# Mutating a minibinder against a MEKHLA domain-containing protein

The target is a MEKHLA domain-containing protein from Rhodobacterales, and the sequence used here may represent one domain of it.

Target sequence: MQVPGPENSYQAAHAELLLTSFLNVTGRTLLNRADAEALYHAPFPVLSHNTAADPVLTYGNLAAQALWEMGWEQLTAMPSRLTAEPAHREQREAMFAQMRAKGFIEDYAGVRTSASGRRFEIRGAVIWPLLGPDGVKLGEAASFREYGFF

The binder is a 91-residue minibinder with the starting sequence: MKLILFNLRGGFSLIIEDPVEVSEISDEELKEHVEEAAKEFVNEVYGVPLEEVEVELVDFIREEHEVWAMFEFEYDGLEYSIFLRGVDDNQ

Computed backbone of the complex, before any changes:
Amino acid sequence: MQVPGPENSYQAAHAELLLTSFLNVTGRTLLNRADAEALYHAPFPVLSHNTAADPVLTYGNLAAQALWEMGWEQLTAMPSRLTAEPAHREQREAMFAQMRAKGFIEDYAGVRTSASGRRFEIRGAVIWPLLGPDGVKLGEAASFREYGFF
Amino acid sequence: MKLILFNLRGGFSLIIEDPVEVSEISDEELKEHVEEAAKEFVNEVYGVPLEEVEVELVDFIREEHEVWAMFEFEYDGLEYSIFLRGVDDNQ
């Protein structure tokens, strides 16, 4: 997928998948203006990955690119398994309960590392499934408004 | 039943079709089926040979036509989780 820009309507099909899935799964809106350009320029990170056997990031808005210190091509070539450190067992059990009860996870916290090796903790993250028009899971997405450096 | 597996770290989703239904088998037999699915997930995602995969069942919640399970495994010195939901085909 090419970098979002005017020439591809900021990847409108994928942005619609992100925004519509968020609304349908959580009952909330991610942005006041729910369009692809607004999503790409949102002041907070939004990321997604596919459902392949070794999932790869499929999207990262400008805020995510800045935080990870990676451009679009670098970020969307990265295996998803390389983006996160595992949570503690108690946190994973709480996330499991959320998935069972409501179908998405919120209040997730985790440590990440940028391209330059800078560690940061994301907080209050929401993780939701990306669902196609037939209900088929196409990936997962995450967004967060809080983070801190070590 | 349809077994849907999700990994928090990778967000990977795997769907496995199993010919038995949740409603047709005991808890002990159901645990065997969901454990085998969890091992297949580790094999597919992390490339660990199936016969070498070890998973720990951490939580197991069974209803008449639905099961939820959480597994943990270790890979390269780190702990990971698998969330599993099983749903009967004719529910």

The site centers on a helical stretch of the target that displays charged R89, R92, E93 and R100 alongside hydrophobic M95, F96 and M99. It extends to target loops carrying T51 to P55, A84 to A87, and K137. The starting binder lays its strands against the helical stretch, while its residues 8 to 13 reach toward the loops.

All structures and outcomes here are computed: each verdict comes from a predicted interface, with no assay behind it. Each trial mutates the best design so far, called the template, and is compared with it.

## Trial 1: E72D

Binder E72, on strand 4, rests against target R89 and forms salt bridges with R89 and R92. The modeled complex suggests that E72D tightens binding relative to the template.

D72 keeps the salt bridges but no longer packs against R89. Aspartate is one methylene shorter than glutamate, so it may supply the same charge with less flexibility to lose on binding. E72D is carried forward.

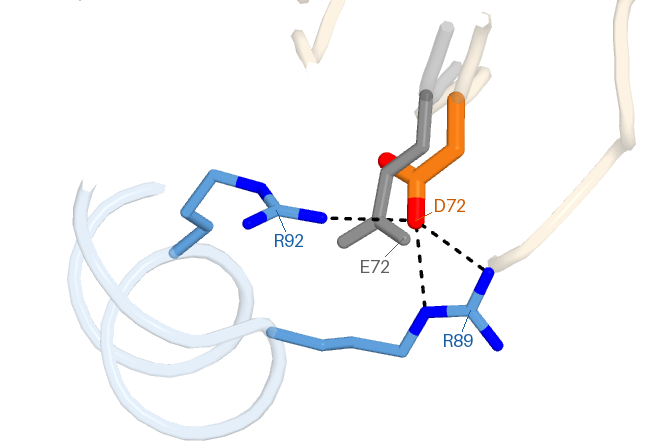
E72D beside target R89 and R92, with the old side chain in gray, the new one in orange and target residues in blue. Only one of the repeated predictions is pictured each time, with dashes for its possible hydrogen bonds; the text counts only contacts that most of the models share.

## Trial 2: F12M, E56H and D72A

Binder loop residue F12 lies against target A52 and A53. On the strands, E56 pairs with target R89, and D72 with R89 and R92. Relative to the template, the triple mutant is predicted to bind far worse.

The binder cannot be placed reliably, so its new contacts are unknown. Removing carboxylates that face arginines is a plausible cause, although the three mutations cannot be separated. The template stands.

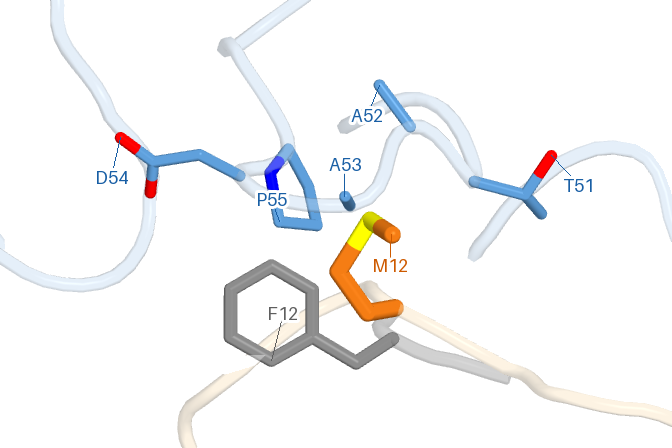
F12M, with the variant laid onto the earlier design's pose, near target T51, A52, A53, D54 and P55.

## Trial 3: M70L

Binder M70, on strand 4, contacts target R92, E93 and F96. When binding is evaluated computationally, M70L hurts it severely.

L70 still touches E93 and F96 but loses R92. Both side chains are hydrophobic, yet branched leucine probably cannot match the reach of the long, flexible methionine. M70 stays.

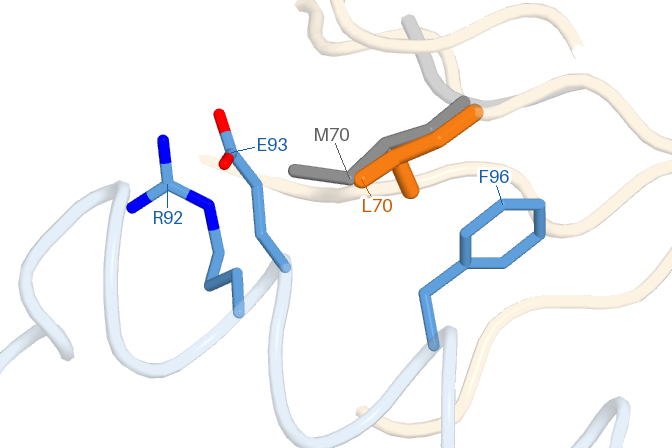
M70L beside target R92, E93 and F96.

## Trial 4: F12L, E63Q and F83M

Binder F12 touches target A52 and A53, loop residue E63 has no lasting target contact, and F83 on strand 5 sits against target M95, F96 and M99. With these mutations in place, the binder is expected to bind far worse.

No dependable pose emerges. The loss of aromatic packing may contribute, but no single mutation can be blamed, and none is kept.

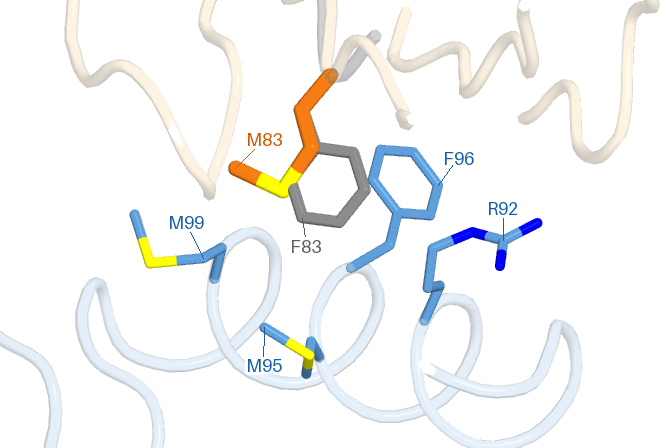
F83M beside target R92, M95, F96 and M99.

## Trial 5: R9D

Binder loop residue R9 hydrogen-bonds through its backbone to target S80, bonds to the backbone of A84 and leans on P86. In the prediction, the R9D variant looks like neither a better nor a worse binder than the template.

The pose shifts. D9 touches target P86 and A87 and hydrogen-bonds to Y108 and the A87 backbone. Binder F12, S13 and W68 gain packing contacts, while V58 loses target E93 and F83 loses target M99. Gains and losses seem to cancel, and the template is unchanged.

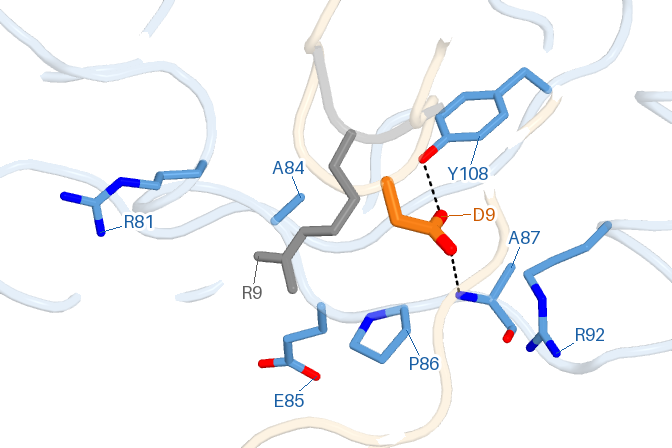
R9D among target R81, A84, E85, P86, A87, R92 and Y108.

## Trial 6: I4E

Binder I4, on strand 1, makes no consistent contact with the target. With I4E, the modeled binder holds the target about as firmly as before.

E4 forms a salt bridge with target K137, while binder L8 trades target R92 for I105. That rearrangement, or the cost of drawing charges out of water, may offset the new attraction. The template keeps I4.

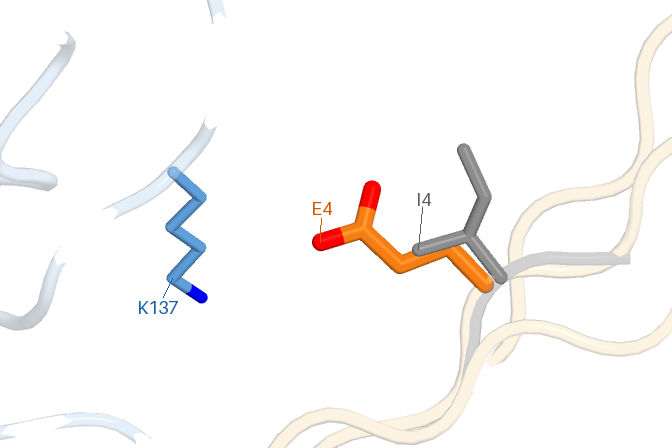
I4E beside target K137.

## Trial 7: L8P, R9D and F12G

These mutations share one binder loop. L8 touches target R92 and M95, R9 engages target S80, A84 and P86, and F12 rests on target A52 and A53. The modeled complex suggests that the combination tightens binding.

P8 retains M95, D9 engages target P86, A87 and Y108, and G12 only grazes the target. Binder G10 gains a backbone hydrogen bond to target S80. Binder F6 moves from target M99 to E140, W68 picks up M99, and V58 loses target E93.

Proline restricts a backbone and glycine frees it, so together they may let the loop settle differently. R9D alone was neutral, and the credit belongs to the set. All three are carried forward.

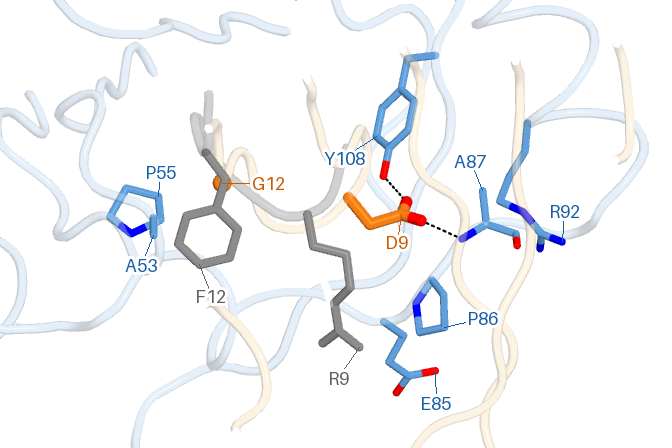
R9D and F12G near target A53, P55, P86, A87 and Y108.

## Trial 8: D9R, D72Y and Y80V

Binder D9 contacts target P86, A87 and Y108, D72 pairs with target R89 and R92, and Y80 on strand 5 rests on P86. Relative to the template, this variant is predicted to bind far worse.

R9 touches target M95 but brings its positive charge near target R112. Y72 packs against R89 and R92 and bonds to the R89 backbone, without salt bridges. V80 merely brushes R92, and binder S81 loses its hold on that arginine. Poorer charge matching and lost packing probably combine. The template stands.

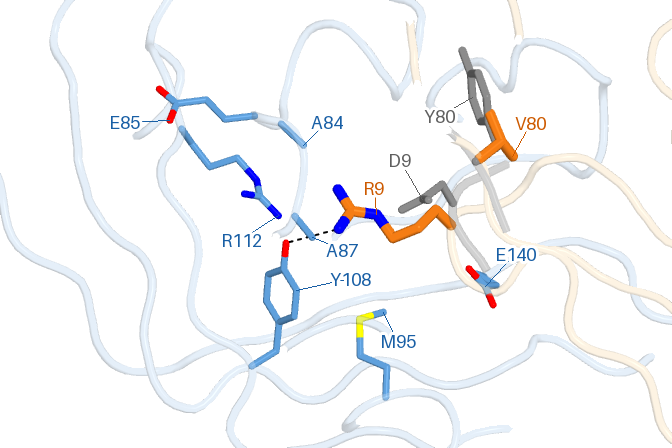
D9R and Y80V, with the old binder laid onto the new pose, near target A87, M95, Y108 and R112.

## Trial 9: I4E

Binder I4 still lacks a stable target contact, but the template now carries P8, D9 and G12. Evaluated computationally in this setting, I4E helps binding.

E4 again pairs with target K137, and binder F6 regains target M99. The same mutation was neutral in trial 6, which suggests that the altered loop lets the salt bridge form without a compensating loss. A mutation's value can depend on its neighbors. I4E joins the template.

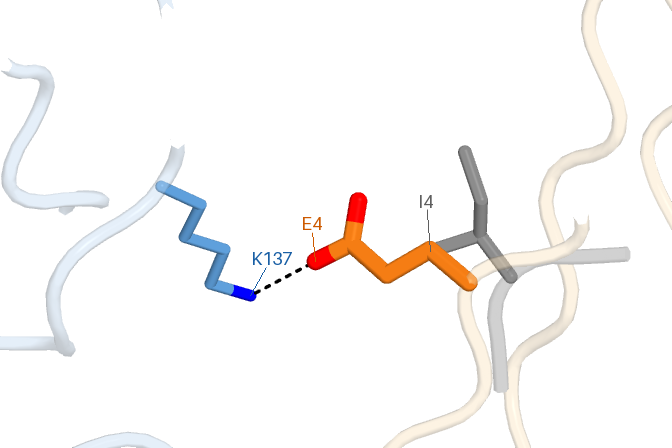
I4E beside target K137.

## Trial 10: E79L

Binder E79, on strand 5, forms salt bridges with target R89 and R92 and lies along R92. With E79L in place, the binder is expected to bind worse.

L79 preserves the packing but has no charge to pair with the arginines. The carboxylate therefore appears to be the useful feature, and E79 stays.

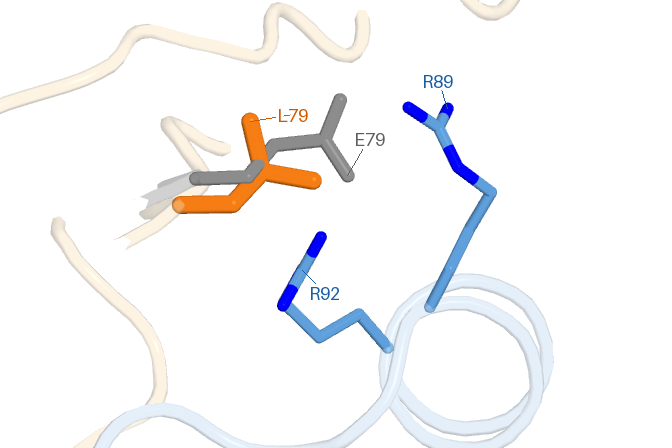
E79L beside target R89 and R92.

## Trial 11: F83I

Binder F83 covers the hydrophobic patch of target M95, F96 and M99. As modeled, the F83I variant looks about as good a binder as the template.

I83 reaches the same residues, suggesting that an aromatic ring is not essential here. Elsewhere, binder E4 exchanges its salt bridge to target K137 for packing, while binder F6 and D9 gain contact with target I105 and A87, respectively. With no net gain, F83 is retained.

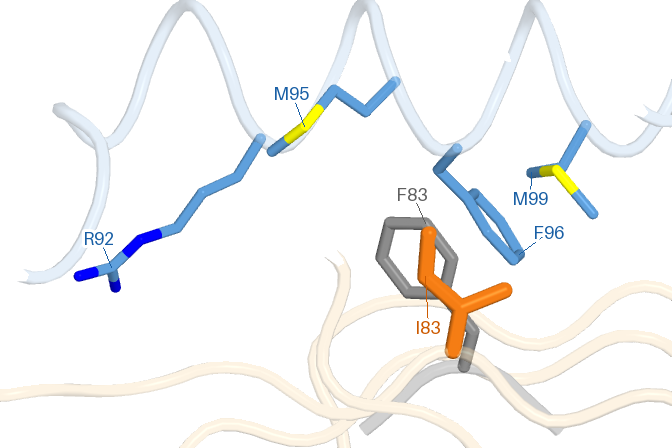
F83I beside target R92, M95, F96 and M99.

## Trial 12: E63F, E79R and F83Y

Binder E63 has no regular partner, E79 pairs with target R89 and R92, and F83 contacts target M95, F96 and M99. With these mutations, the modeled binder holds the target far less firmly.

F63 finds no partner either. R79 places a positive charge near R92, and Y83 hydrogen-bonds to the R92 backbone but loses M99. Charge reversal is a likely contributor, consistent with E79L, although its effect is not isolated. None is kept.

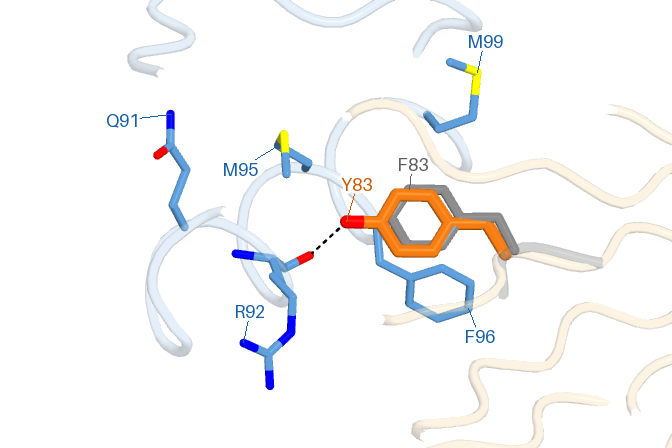
F83Y beside target Q91, R92, M95, F96 and M99.

## Trial 13: S13F

Binder S13, on strand 2, touches target T51, bonds to its backbone and shares a backbone-to-backbone hydrogen bond with target A53. The modeled complex suggests that S13F tightens binding.

F13 gives up the hydrogen bond to T51, keeps the one to A53, and packs against target T51 and K137. The ring probably repays the lost bond by covering more surface, since even lysine offers a nonpolar stem. S13F is carried forward.

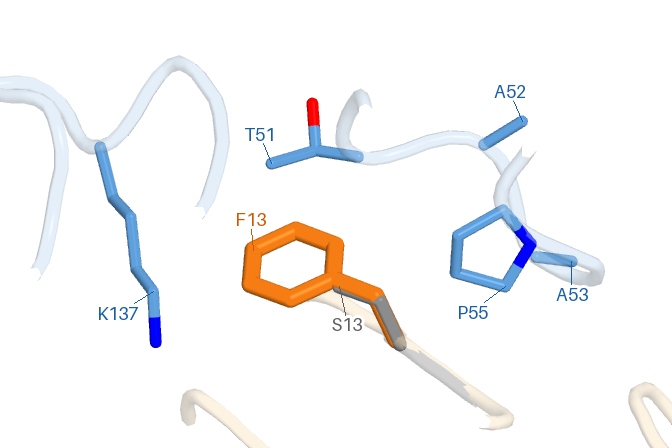
S13F among target T51, A52, A53, P55 and K137.

## Trial 14: F83A

Binder F83 spans target M95, F96 and M99, and alanine reduces its side chain to a methyl group. Relative to the template, F83A is predicted to bind far worse.

A83 reaches only F96, and binder F13 loses its backbone bond to target A53. New packing by binder D9 on target M95 and Y108 does not compensate. Given that isoleucine was tolerated, this position seems to need enough nonpolar bulk to cover the patch. F83 stays.

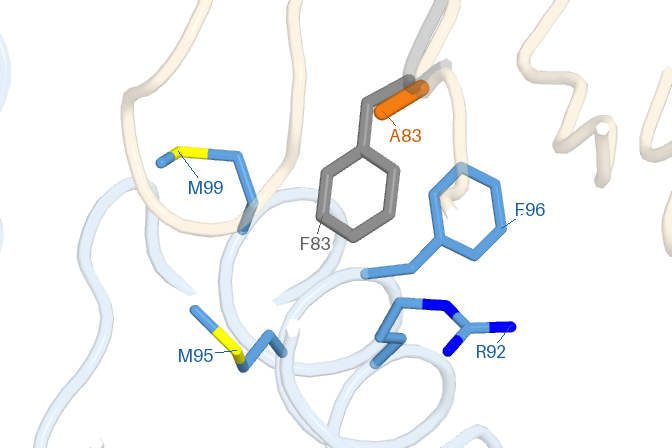
F83A beside target R92, M95, F96 and M99.

## Trial 15: D59A

Binder D59, on strand 3, lies against target F96. In the computed evaluation, D59A neither helps nor hurts binding appreciably.

A59 maintains the contact. Unlike binder E79, this acidic residue has no salt bridge to the target, which may explain why its charge is dispensable. The template is unchanged.

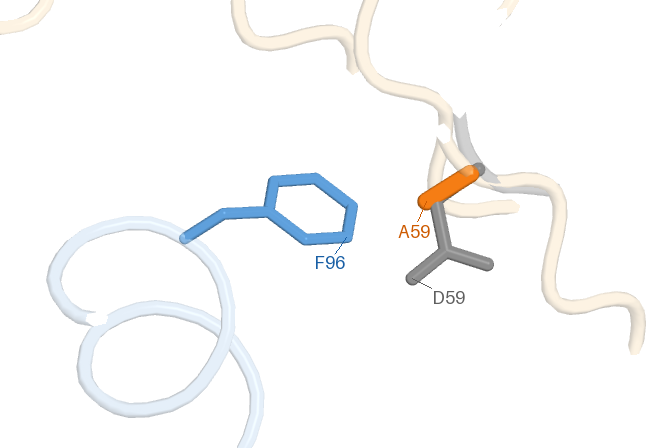
D59A beside target F96.

## Trial 16: F6M, W68Y and F83W

Binder F6 on strand 1 touches target M99, W68 on strand 4 covers target F96, M99 and R100, and F83 meets target M95, F96 and M99. With all three replaced, the binder is expected to bind far worse.

M6 touches target E140 instead, and Y68 keeps only R100. W83 retains its partners and adds target I105, but binder P8 and E79 lose their packing against M95 and R92, respectively. The bigger ring may crowd its neighbors while the smaller replacements uncover the patch, though their separate effects are unknown. The template stands.

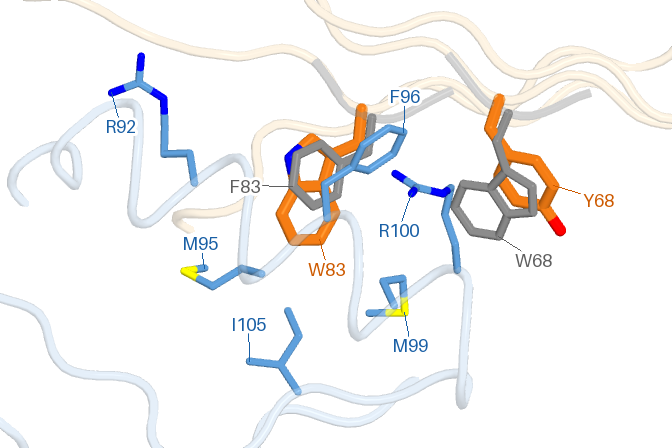
F83W and W68Y among target R92, M95, F96, M99, R100 and I105.

## Trial 17: F13T

Binder F13 contacts target T51 and K137 and shares a backbone hydrogen bond with A53. In the prediction, the F13T variant looks like a worse binder than the template.

T13 keeps only the T51 contact. Like serine, threonine is probably too small to cover the surface that the ring does. F13 stays.

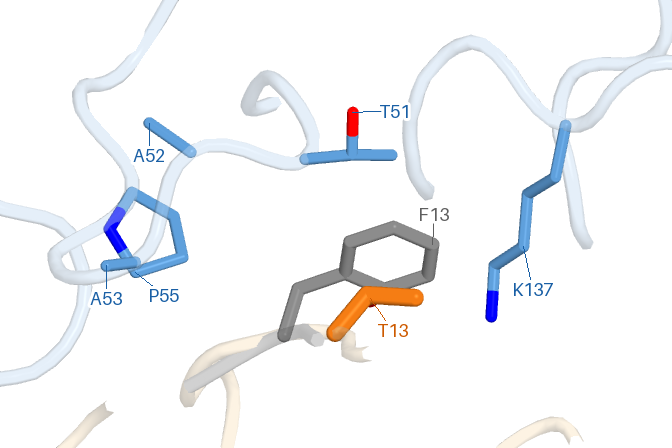
F13T among target T51, A52, A53, P55 and K137.

## The design with I4E, L8P, R9D, F12G, S13F and E72D

The best design is the template established in trial 13. It is predicted to bind far better than the starting design, and its interface is modeled with confidence.

Final sequence: MKLELFNPDGGGFLIIEDPVEVSEISDEELKEHVEEAAKEFVNEVYGVPLEEVEVELVDFIREEHEVWAMFDFEYDGLEYSIFLRGVDDNQ

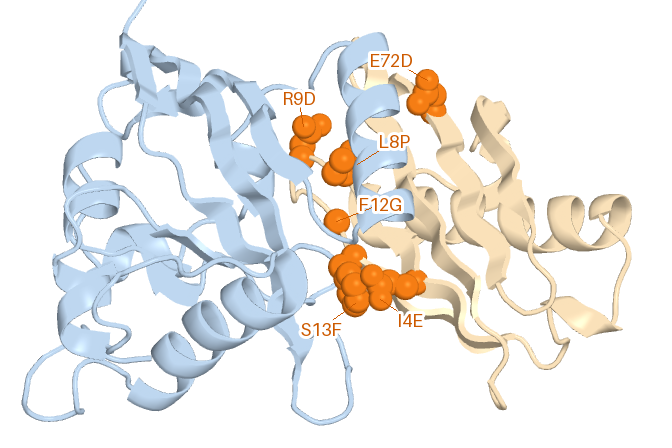
The whole final complex, with the target in pale blue, the binder in pale orange and side chains that differ from the start as orange spheres.

## What this target wants from a binder

The predictions favor negative charge facing target R89 and R92, supplied by binder E56, D72 and E79 and supported by a hydrogen bond from S81. Aspartate is preferred to glutamate at position 72. Beside these, binder F6, P8, W68, M70 and F83 cover target M95, F96 and M99. Position 70 favors methionine's reach, and position 83 a substantial nonpolar side chain, either phenylalanine or isoleucine.

Toward the target's loops, the predictions favor binder P8, D9 and G12 as a set, with phenylalanine at position 13 against target T51 and K137. With that binder loop in place, they also favor glutamate at position 4 opposite K137.

They disfavor leucine at binder positions 70 and 79, alanine at 83, and small polar residues at 13. Combinations that remove or reverse the charges facing the arginines, or replace several interface aromatics at once, also fare poorly in the models.